Researcher: The starting design is a nanobody against archaeal precorrin-3B C(17)-methyltransferase.

Target: MGVLLLQSRDNRGRLYIVSTGPGNLLHMTPRALKALGEAECVIGNGFYLDLVMPMLAGKEVIRSSMGREVDRAKKALALAEDRIVAMVSGGDAGIYGMASIVLEVAERSGTAVPVEVVPGITAAVSAASRLGSPLSGDYVTMSLSDLLTPWEEIERRLDLAFQMRVPVVLYNPRSRGRPHNLGAAIGIARRHLPAETPVGVVRNAYREGEERLITTLGEFEDHFAFVDMHSIVFVGGEETRIWRDEGDERGIITPRGYHRKYVY

Nanobody: QVQLQESGGGLVQAGGSLRLSCAASGSISSMVLLGWYRQAPGKQRELVAVIVGEFLYYADSVKGRFTISRDNAKNTVYLQMDSLRPEDTAVYYCNAAKSSGPSTIYWGQGTQVTVSS

Backbone model:
């Protein structure tokens, strides 16, 4: 028992929580790729497992459905007692991902399993790069999903966030089950920001079917059908502007403030 | 549809070397992943080496002994295998992926490598 415990803890079992980034192997970090290569067992939601499928041959693959996050965390920790296990989590595992619930379960159980959170490119960052530099400095990230957070609390936070007049990133902006939350959020934004405020949307950043939309807060309601569950919405801050070149929209820029100190 | 054909397998004594080649019927320059896997009798297929963009990964069991490389002009992927051991005996498979997802993954038919003691 004692000899086996010492050897097993050092060389047999561990859990990586592996951030997959936006969904292209070239946008995973080398550390994430190494963790996947080491894993004997890979567990996750089917959508994210499919994104890393070329790395999974020869491994035990356990597909888990949406809504099963607690069970998935428990299973991953149990398997990791004597194996190297990777749990995949889209974007960055610490940002609306699996890291928090896995660590909560580990804490509650008192497990000795080593757990490492391997970071990645969260959706706000990957989607922003498709628009230019819409964030640049201070910004607020919000999720419009009221699955785990009551809508009235989200609404209060949105009101405060839009009062800051910094860029605001909206995760989970619209789905069939929650088709009205985006409209409510944009209604709040309009109370604090002018109609010409830039709005950007990216669907499927760095994945098949990637599309972007650049519009304004005043026109955005006409484009809600563009927004789906694979979208990230950016509402610009006070100094955010659309860069146009001969009628073409080159991107969205939120300046850092260099113009206050330098001439260019 | 890209087709992959491995060659270069055979019988070799322990400590010897082999070079596997994987010829592709189309361009490999746009593939996000190029790799080699192997399957020993009675075991599951396991990753040996992979190229993802410019990142190289090797399984611990072959690190330092095997080298994966590519020649985009010839649309060929190589596995140089040095210091071979009987445990390296397996059917070796080449693969390539054009993008994420299973419908873009291509596999070869495999080539047998047998390492005698």
């Amino acid at each position: 028992m004692g000899v086996l415990l010492l050897q097993s803890r050092d060389n047999r079992g561990r859990l990586y929580i592996v951030s997959t980034g936006p969904g292209n192997l070239l946008h995973m970090t080398p550390r994430a790729l190494k963790a996947l290569g080491e894993a004997e067992c890979v567990i996750g939601n089917g959508f994210y497992l499919d994104l890393v499928m070329p790395m999974l041959a020869g491994k035990e693959v356990i597909r888990s459905s949406m809504g099963r996050e607690v069970d998935r965390a428990k299973k991953a920790l149990a398997l990791a007692e004597d194996r190297i296990v990777a749990m995949v989590s889209g974007g960055d595992a610490g940002i609306y991902g699996m890291a928090s619930i896995v660590l909560e379960v580990a804490e509650r159980s008192g497990t000795a399993v080593p757990v490492e959170v391997v970071p990645g490119i969260t959706a706000a960052v990957s989607a922003a790069s498709r628009l230019g530099s819409p964030l640049s400095g201070d910004y607020v990230t919000m999720s419009l999903s009221d699955l785990l957070t009551p809508w009235e609390e989200i609404e209060r936070r949105l009101d405060l966030a839009f009062q800051m007049r910094v860029p605001v990133v909206l995760y989970n902006p619209r789905s069939r089950g929650r088709p009205h939350n985006l409209g409510a959020a944009i209604g709040i934004a309009r109370r604090h920001l002018p109609a010409e405020t830039p709005v950007g949307v990216v669907r499927n950043a760095y994945r098949e079917g990637e599309e972007r939309l650049i519009t304004t807060l005043g026109e955005f309601e006409d484009h809600f059908a563009f927004v789906d569950m694979h979208s990230i919405v950016f509402v610009g801050g006070e100094e955010t502007r659309i860069w146009r070149d001969e009628g073409d929209e080159r991107g969205i820029i939120t300046p850092r403030g260099y113009h206050r100190k330098y001439v260019y | 549809q890209v087709q992959l054909q491995e060659s270069g397998g055979g019988l070799v004594q322990a400590g010897g070397s082999l070079r596997l080649s994987c010829a592709a019927s189309g361009s490999i320059s746009s593939m996000v992943l190029l790799g080699w896997y192997r399957q020993a009798p009675g075991k599951q297929r396991e990753l040996v080496a992979v190229i993802v963009g410019e990142f190289l990964y090797y399984a611990d069991s072959v690190k330092g002994r095997f080298t994966i490389s590519r020649d985009n002009a010839k649309n060929t992927v190589y596995l140089q295998m040095d210091s071979l051991r009987p445990e390296d005996t397996a059917v070796y498979y080449c693969n390539a992926a054009k993008s994420s997802g299973p419908s873009t993954i291509y596999w070869g038919q495999g080539t047998q490598v047998t390492v005698s003691s």

How does it sit?

Modeller: Every structure and outcome here reflects a computed view of the interface rather than an experiment. Numbering is sequential, not by antibody convention.

The nanobody covers a largely helical patch. Its CDR1 meets target Leu25, Leu26, Pro54 and Met55, while CDR2 lies along the target helix spanning Pro30 to Glu38. CDR3 reaches target Gly23, Leu51, Met53 and Pro54, and the framework touches target Pro54, Ala57 and Gly58.

Researcher: In CDR3, Gly101 grazes target Asp50 and Ser103 has no steady contact. Are G101E and S103Y likely to strengthen binding?

Modeller: Yes, likely, and this design becomes the incumbent. Tyr103 rests against target Leu51, Met53 and Pro54 and hydrogen-bonds to Leu51's backbone, while Glu101 only brushes the target. The ring plausibly covers exposed hydrophobic surface, though neither mutation is isolated.

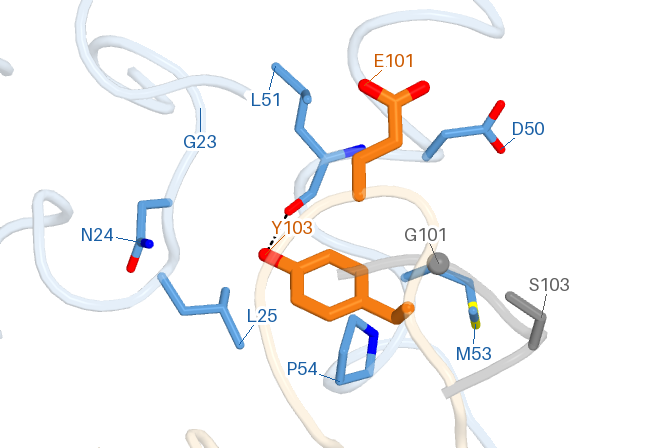
S103Y and G101E near target Leu51, Met53 and Pro54, with old side chains gray, new ones orange and target residues blue. Here and below, any dashes link polar atoms that lie close in one sampled model; the text counts only contacts that most of the models share.

Researcher: Binder Leu33 touches target Pro54 and Met55, and binder Phe55 touches target Pro30, Leu33 and Lys34. Do L33V and F55D reduce affinity?

Modeller: Yes, predicted affinity falls sharply, and the variant has no reliable placement. Shortening the leucine and putting a charge against nonpolar surface could each be responsible.

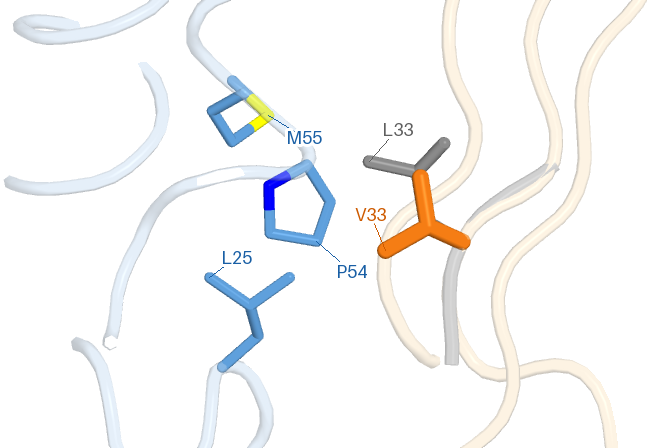
L33V overlaid on the earlier pose, near target Leu25, Pro54 and Met55.

Researcher: CDR1's Val32 contacts target Leu25 and Leu26. CDR2's Tyr57 lies against target Lys34, Gly37 and Glu38, hydrogen-bonding to the backbone of the latter two. Tell me whether V32I with Y57R gains or loses affinity.

Modeller: It is predicted to lose a great deal. No convincing complex forms, perhaps because flexible arginine cannot reproduce tyrosine's fit against the helix, though the mutations are not separated.

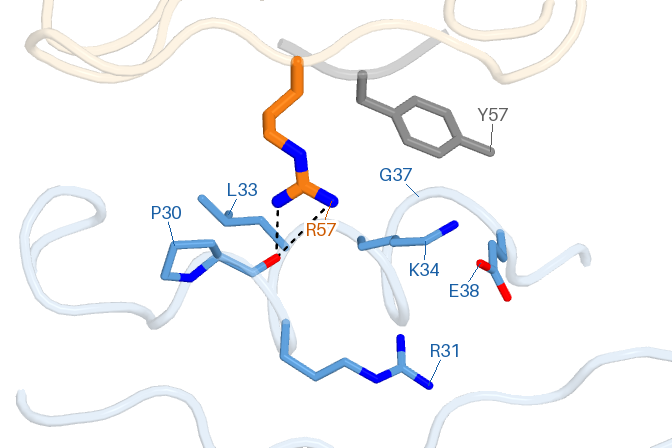
Y57R beside target Lys34, Gly37 and Glu38.

Researcher: How does L33F, replacing the binder leucine on target Pro54 and Met55, alter recognition?

Modeller: Modelled recognition is about unchanged, so the incumbent stays. Phenylalanine keeps both contacts and adds target Leu25, suggesting room for a larger hydrophobe but little reward.

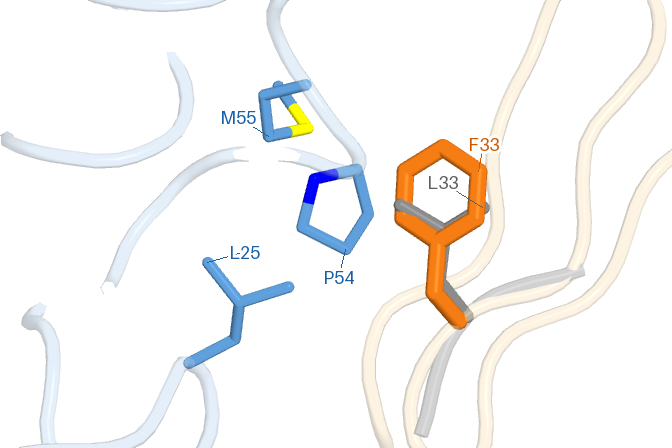
L33F among target Leu25, Pro54 and Met55.

Researcher: Binder Tyr103 covers target Leu51, Met53 and Pro54 and bonds to Leu51's backbone. Is binding better with Y103F?

Modeller: No, it is predicted to be far worse, with no dependable pose. Only the hydroxyl is removed, which suggests that its hydrogen bonding anchors the loop.

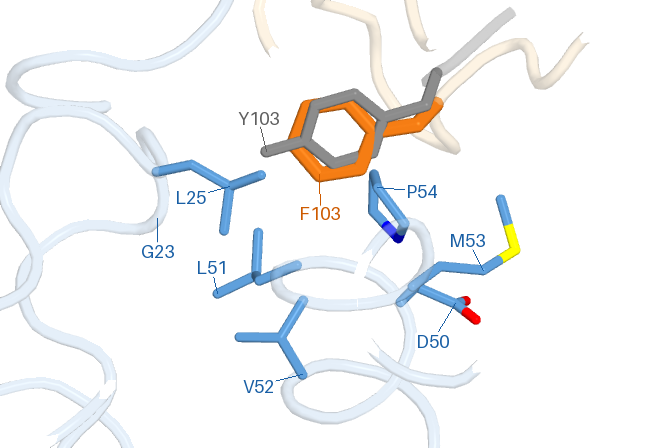
Y103F near target Leu51, Met53 and Pro54.

Researcher: Is V32H, at the binder valine touching target Leu25 and Leu26, likely to strengthen binding?

Modeller: No, the prediction is much weaker binding and an uncertain placement. A polar imidazole probably suits those leucines poorly.

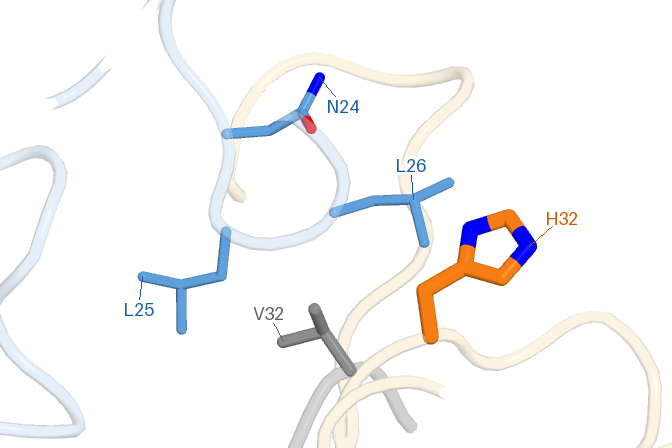
V32H beside target Asn24, Leu25 and Leu26.

Researcher: Binder Phe55 sits on target Pro30, Leu33 and Lys34, and CDR3's Ile105 on target Met53. Do F55L and I105F reduce affinity?

Modeller: Yes, computed affinity drops steeply, and no clear binding mode remains. Both positions stay hydrophobic, so shape may matter, through losing a flat ring at 55 or crowding at 105.

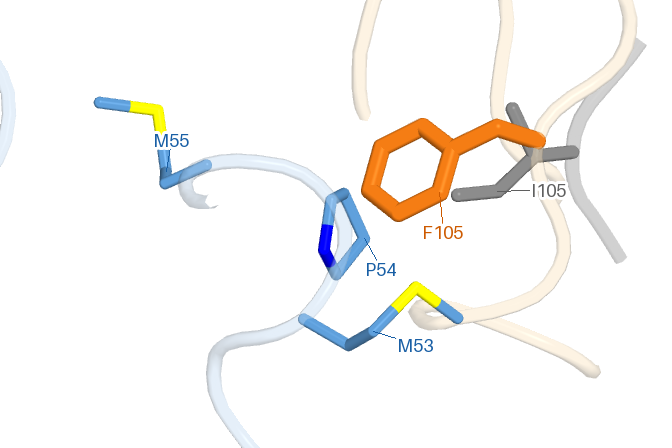
I105F overlaid on the earlier pose, near target Met53, Pro54 and Met55.

Researcher: Binder Phe55 and Tyr57 together line the target helix from Pro30 to Glu38. Does F55R with Y57F gain or lose affinity?

Modeller: It loses heavily in the prediction. Arg55 keeps target Pro30 and hydrogen-bonds to the backbone of target Leu26 and Met28, but leaves target Leu33 and Lys34. Phe57 loses tyrosine's hydrogen bonds. Binder Asp60 gains a salt bridge to target Lys34 but approaches the target's like-charged Glu38. The new polar contacts apparently cannot repay the losses.

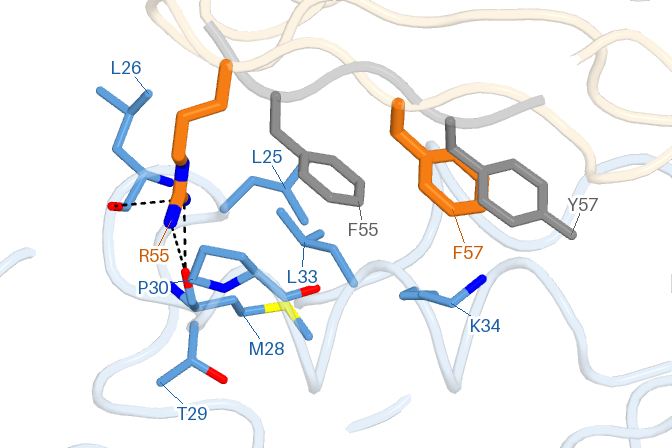
F55R and Y57F with target Leu26, Met28, Pro30, Leu33 and Lys34.

Researcher: In the incumbent, CDR3's Ser100 has no stable partner on the target. How does S100F alter recognition?

Modeller: Predicted recognition improves, making this the incumbent. Phe100 nestles against target Gly23, Asn24, Leu51 and Arg207. Binder Leu33, Glu101 and Tyr103 also gain contact with target Leu25, Glu208 and Asn24, respectively. The ring seems to fill unused space and settle its neighbours.

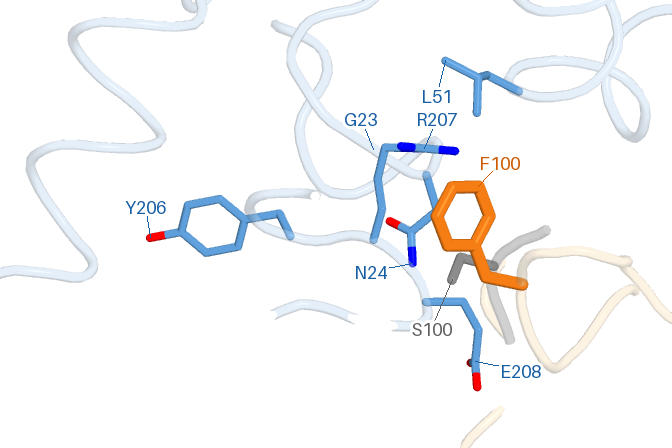
S100F among target Gly23, Asn24, Leu51 and Arg207.

Researcher: Binder Val32 now touches target Leu25, while binder Glu101 forms a salt bridge with target Arg207 and bonds to target Glu208's backbone. Is binding better with V32I and E101G?

Modeller: No, it is expected to be worse. Ile32 reaches target Asn24, Leu25 and Leu26, but Gly101 forfeits both polar links, and binder Phe100 and Tyr103 lose some contacts. Removing the glutamate may loosen CDR3.

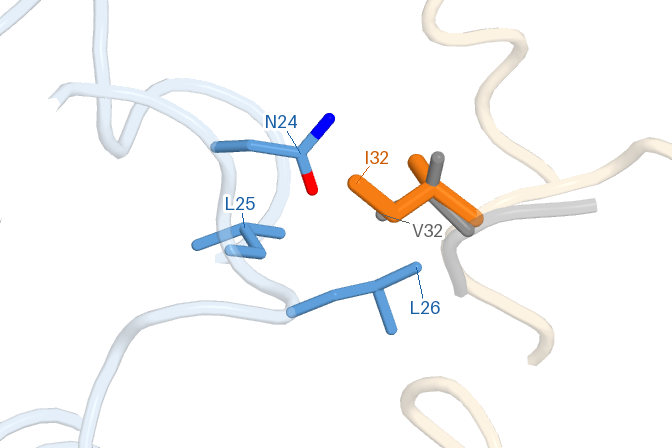
V32I beside target Asn24, Leu25 and Leu26.

Researcher: Take V32I again, at the valine on target Leu25, now with S99G, at a CDR3 serine without lasting contact. Is stronger binding likely?

Modeller: Yes, that is the prediction, and both mutations join the incumbent. Ile32 again spans target Asn24 to Leu26, while Gly99 makes no steady contact. Broader packing may help, but the contacts do not explain any contribution from glycine, and neither mutation earns sole credit.

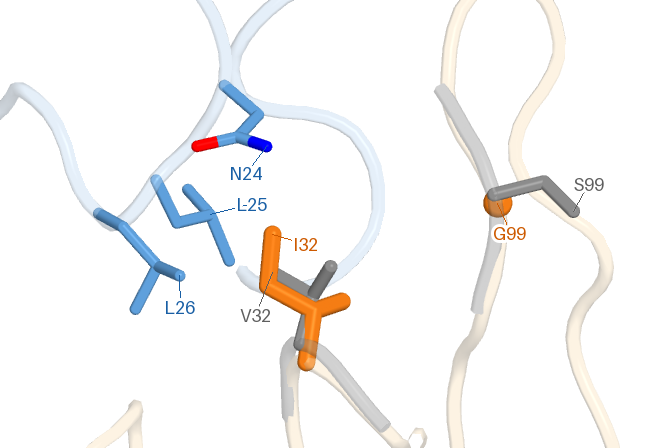
V32I and S99G with target Asn24, Leu25 and Leu26.

Researcher: Binder Glu101 still engages target Arg207 and Glu208. Does E101R reduce affinity?

Modeller: Yes, modelled affinity falls greatly. Arg101 lies against target Phe47 and Leu51, with its positive charge near target Arg207, and binder Tyr103 loses a hydrogen bond to target Leu25's backbone. Exchanging attraction for repulsion is the likely cause.

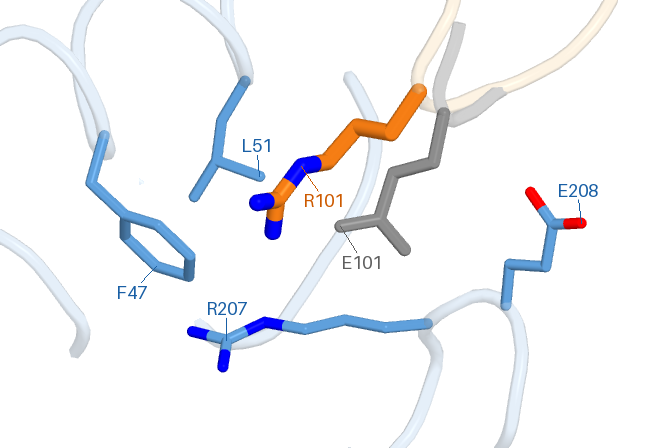
E101R with target Phe47, Leu51, Arg207 and Glu208.

Researcher: Binder Leu33 contacts target Leu25, Pro54 and Met55, and CDR2's Val50 skims that methionine. Tell me whether L33I with V50R gains or loses affinity.

Modeller: A large loss is predicted, without a trustworthy pose. Arginine may bring bulk and charge into a hydrophobic area, or isoleucine's branching may fit badly.

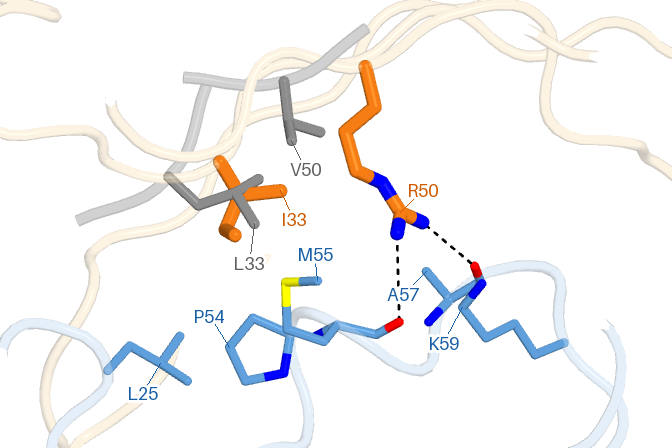
L33I and V50R near target Leu25, Pro54 and Met55.

Researcher: Binder Leu33 and Tyr103 share target Pro54, and the tyrosine bonds to the backbone of target Leu25 and Leu51. How do L33R and Y103Q alter recognition?

Modeller: Computed recognition worsens severely, and the binder cannot be placed with confidence. Both mutations put flexible polar groups against largely nonpolar surface, so either could be at fault.

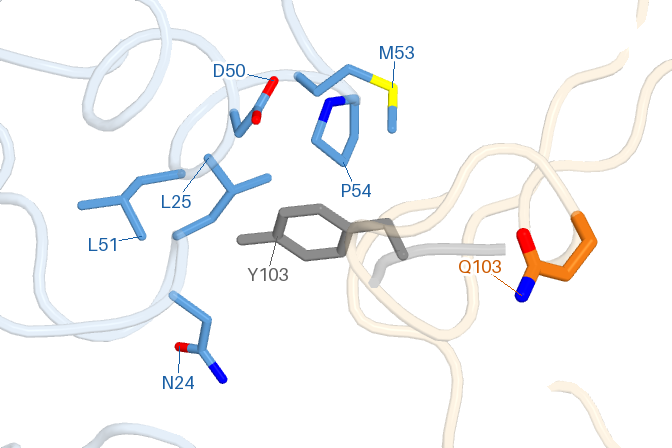
Y103Q overlaid on the earlier pose, near target Leu25, Leu51 and Pro54.

Researcher: Binder Tyr57 bonds to the target backbone at Gly37 and Glu38, as binder Tyr103 does at Leu25 and Leu51. Is binding better with Y57L and Y103A?

Modeller: No, predicted binding is far worse, and no settled arrangement emerges. Neither replacement offers a ring or hydroxyl, so two anchors probably go at once.

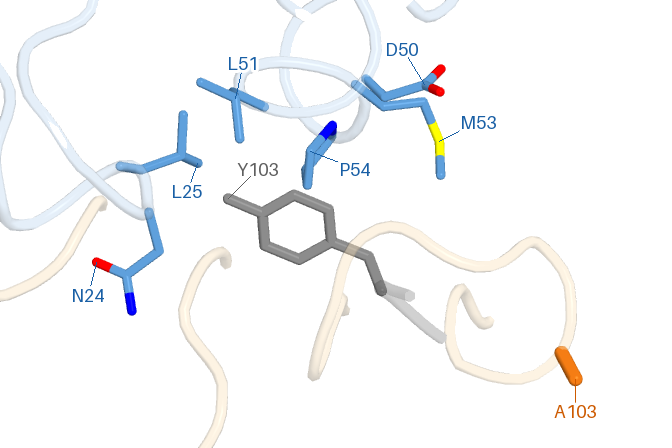
Y103A overlaid on the earlier pose, near target Leu51, Met53 and Pro54.

Researcher: Which design is best overall?

Modeller: The incumbent carrying V32I, S99G, S100F, G101E and S103Y. It is predicted to bind far better than the start, with a confidently modelled interface.

Its sequence: QVQLQESGGGLVQAGGSLRLSCAASGSISSMILLGWYRQAPGKQRELVAVIVGEFLYYADSVKGRFTISRDNAKNTVYLQMDSLRPEDTAVYYCNAAKGFEPYTIYWGQGTQVTVSS

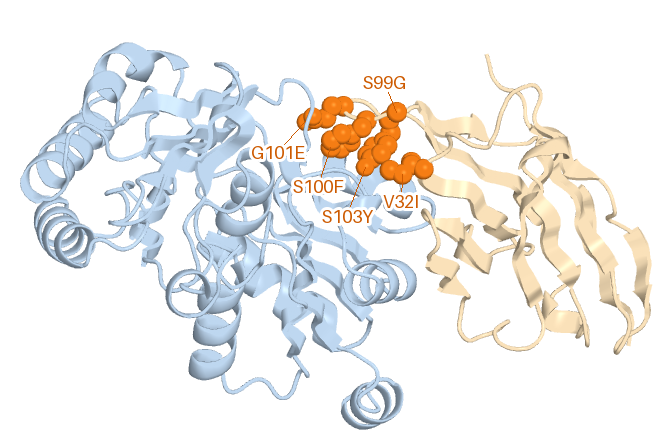
The final complex, with the target pale blue, the binder pale orange and side chains changed from the start as orange spheres.

Researcher: What does this target want from a binder?

Modeller: The predictions favor well-fitted hydrophobic contact secured by hydrogen bonds to the target backbone. The clearest evidence is in CDR3: phenylalanine at 100 between target Asn24, Leu51 and Arg207, glutamate at 101 facing that arginine, and tyrosine at 103, hydroxyl included.

In CDR1, they favor an aliphatic residue at 32 against target Leu25 and Leu26, and leucine or phenylalanine at 33 over target Pro54 and Met55. In CDR2, they favor keeping Phe55 and Tyr57 along the target helix, although that evidence comes only from paired mutations.

They disfavor histidine at binder position 32, positive charge at 101 and removal of Tyr103's hydroxyl. Less directly, they also argue against charged side chains at binder positions 33, 50, 55 and 57.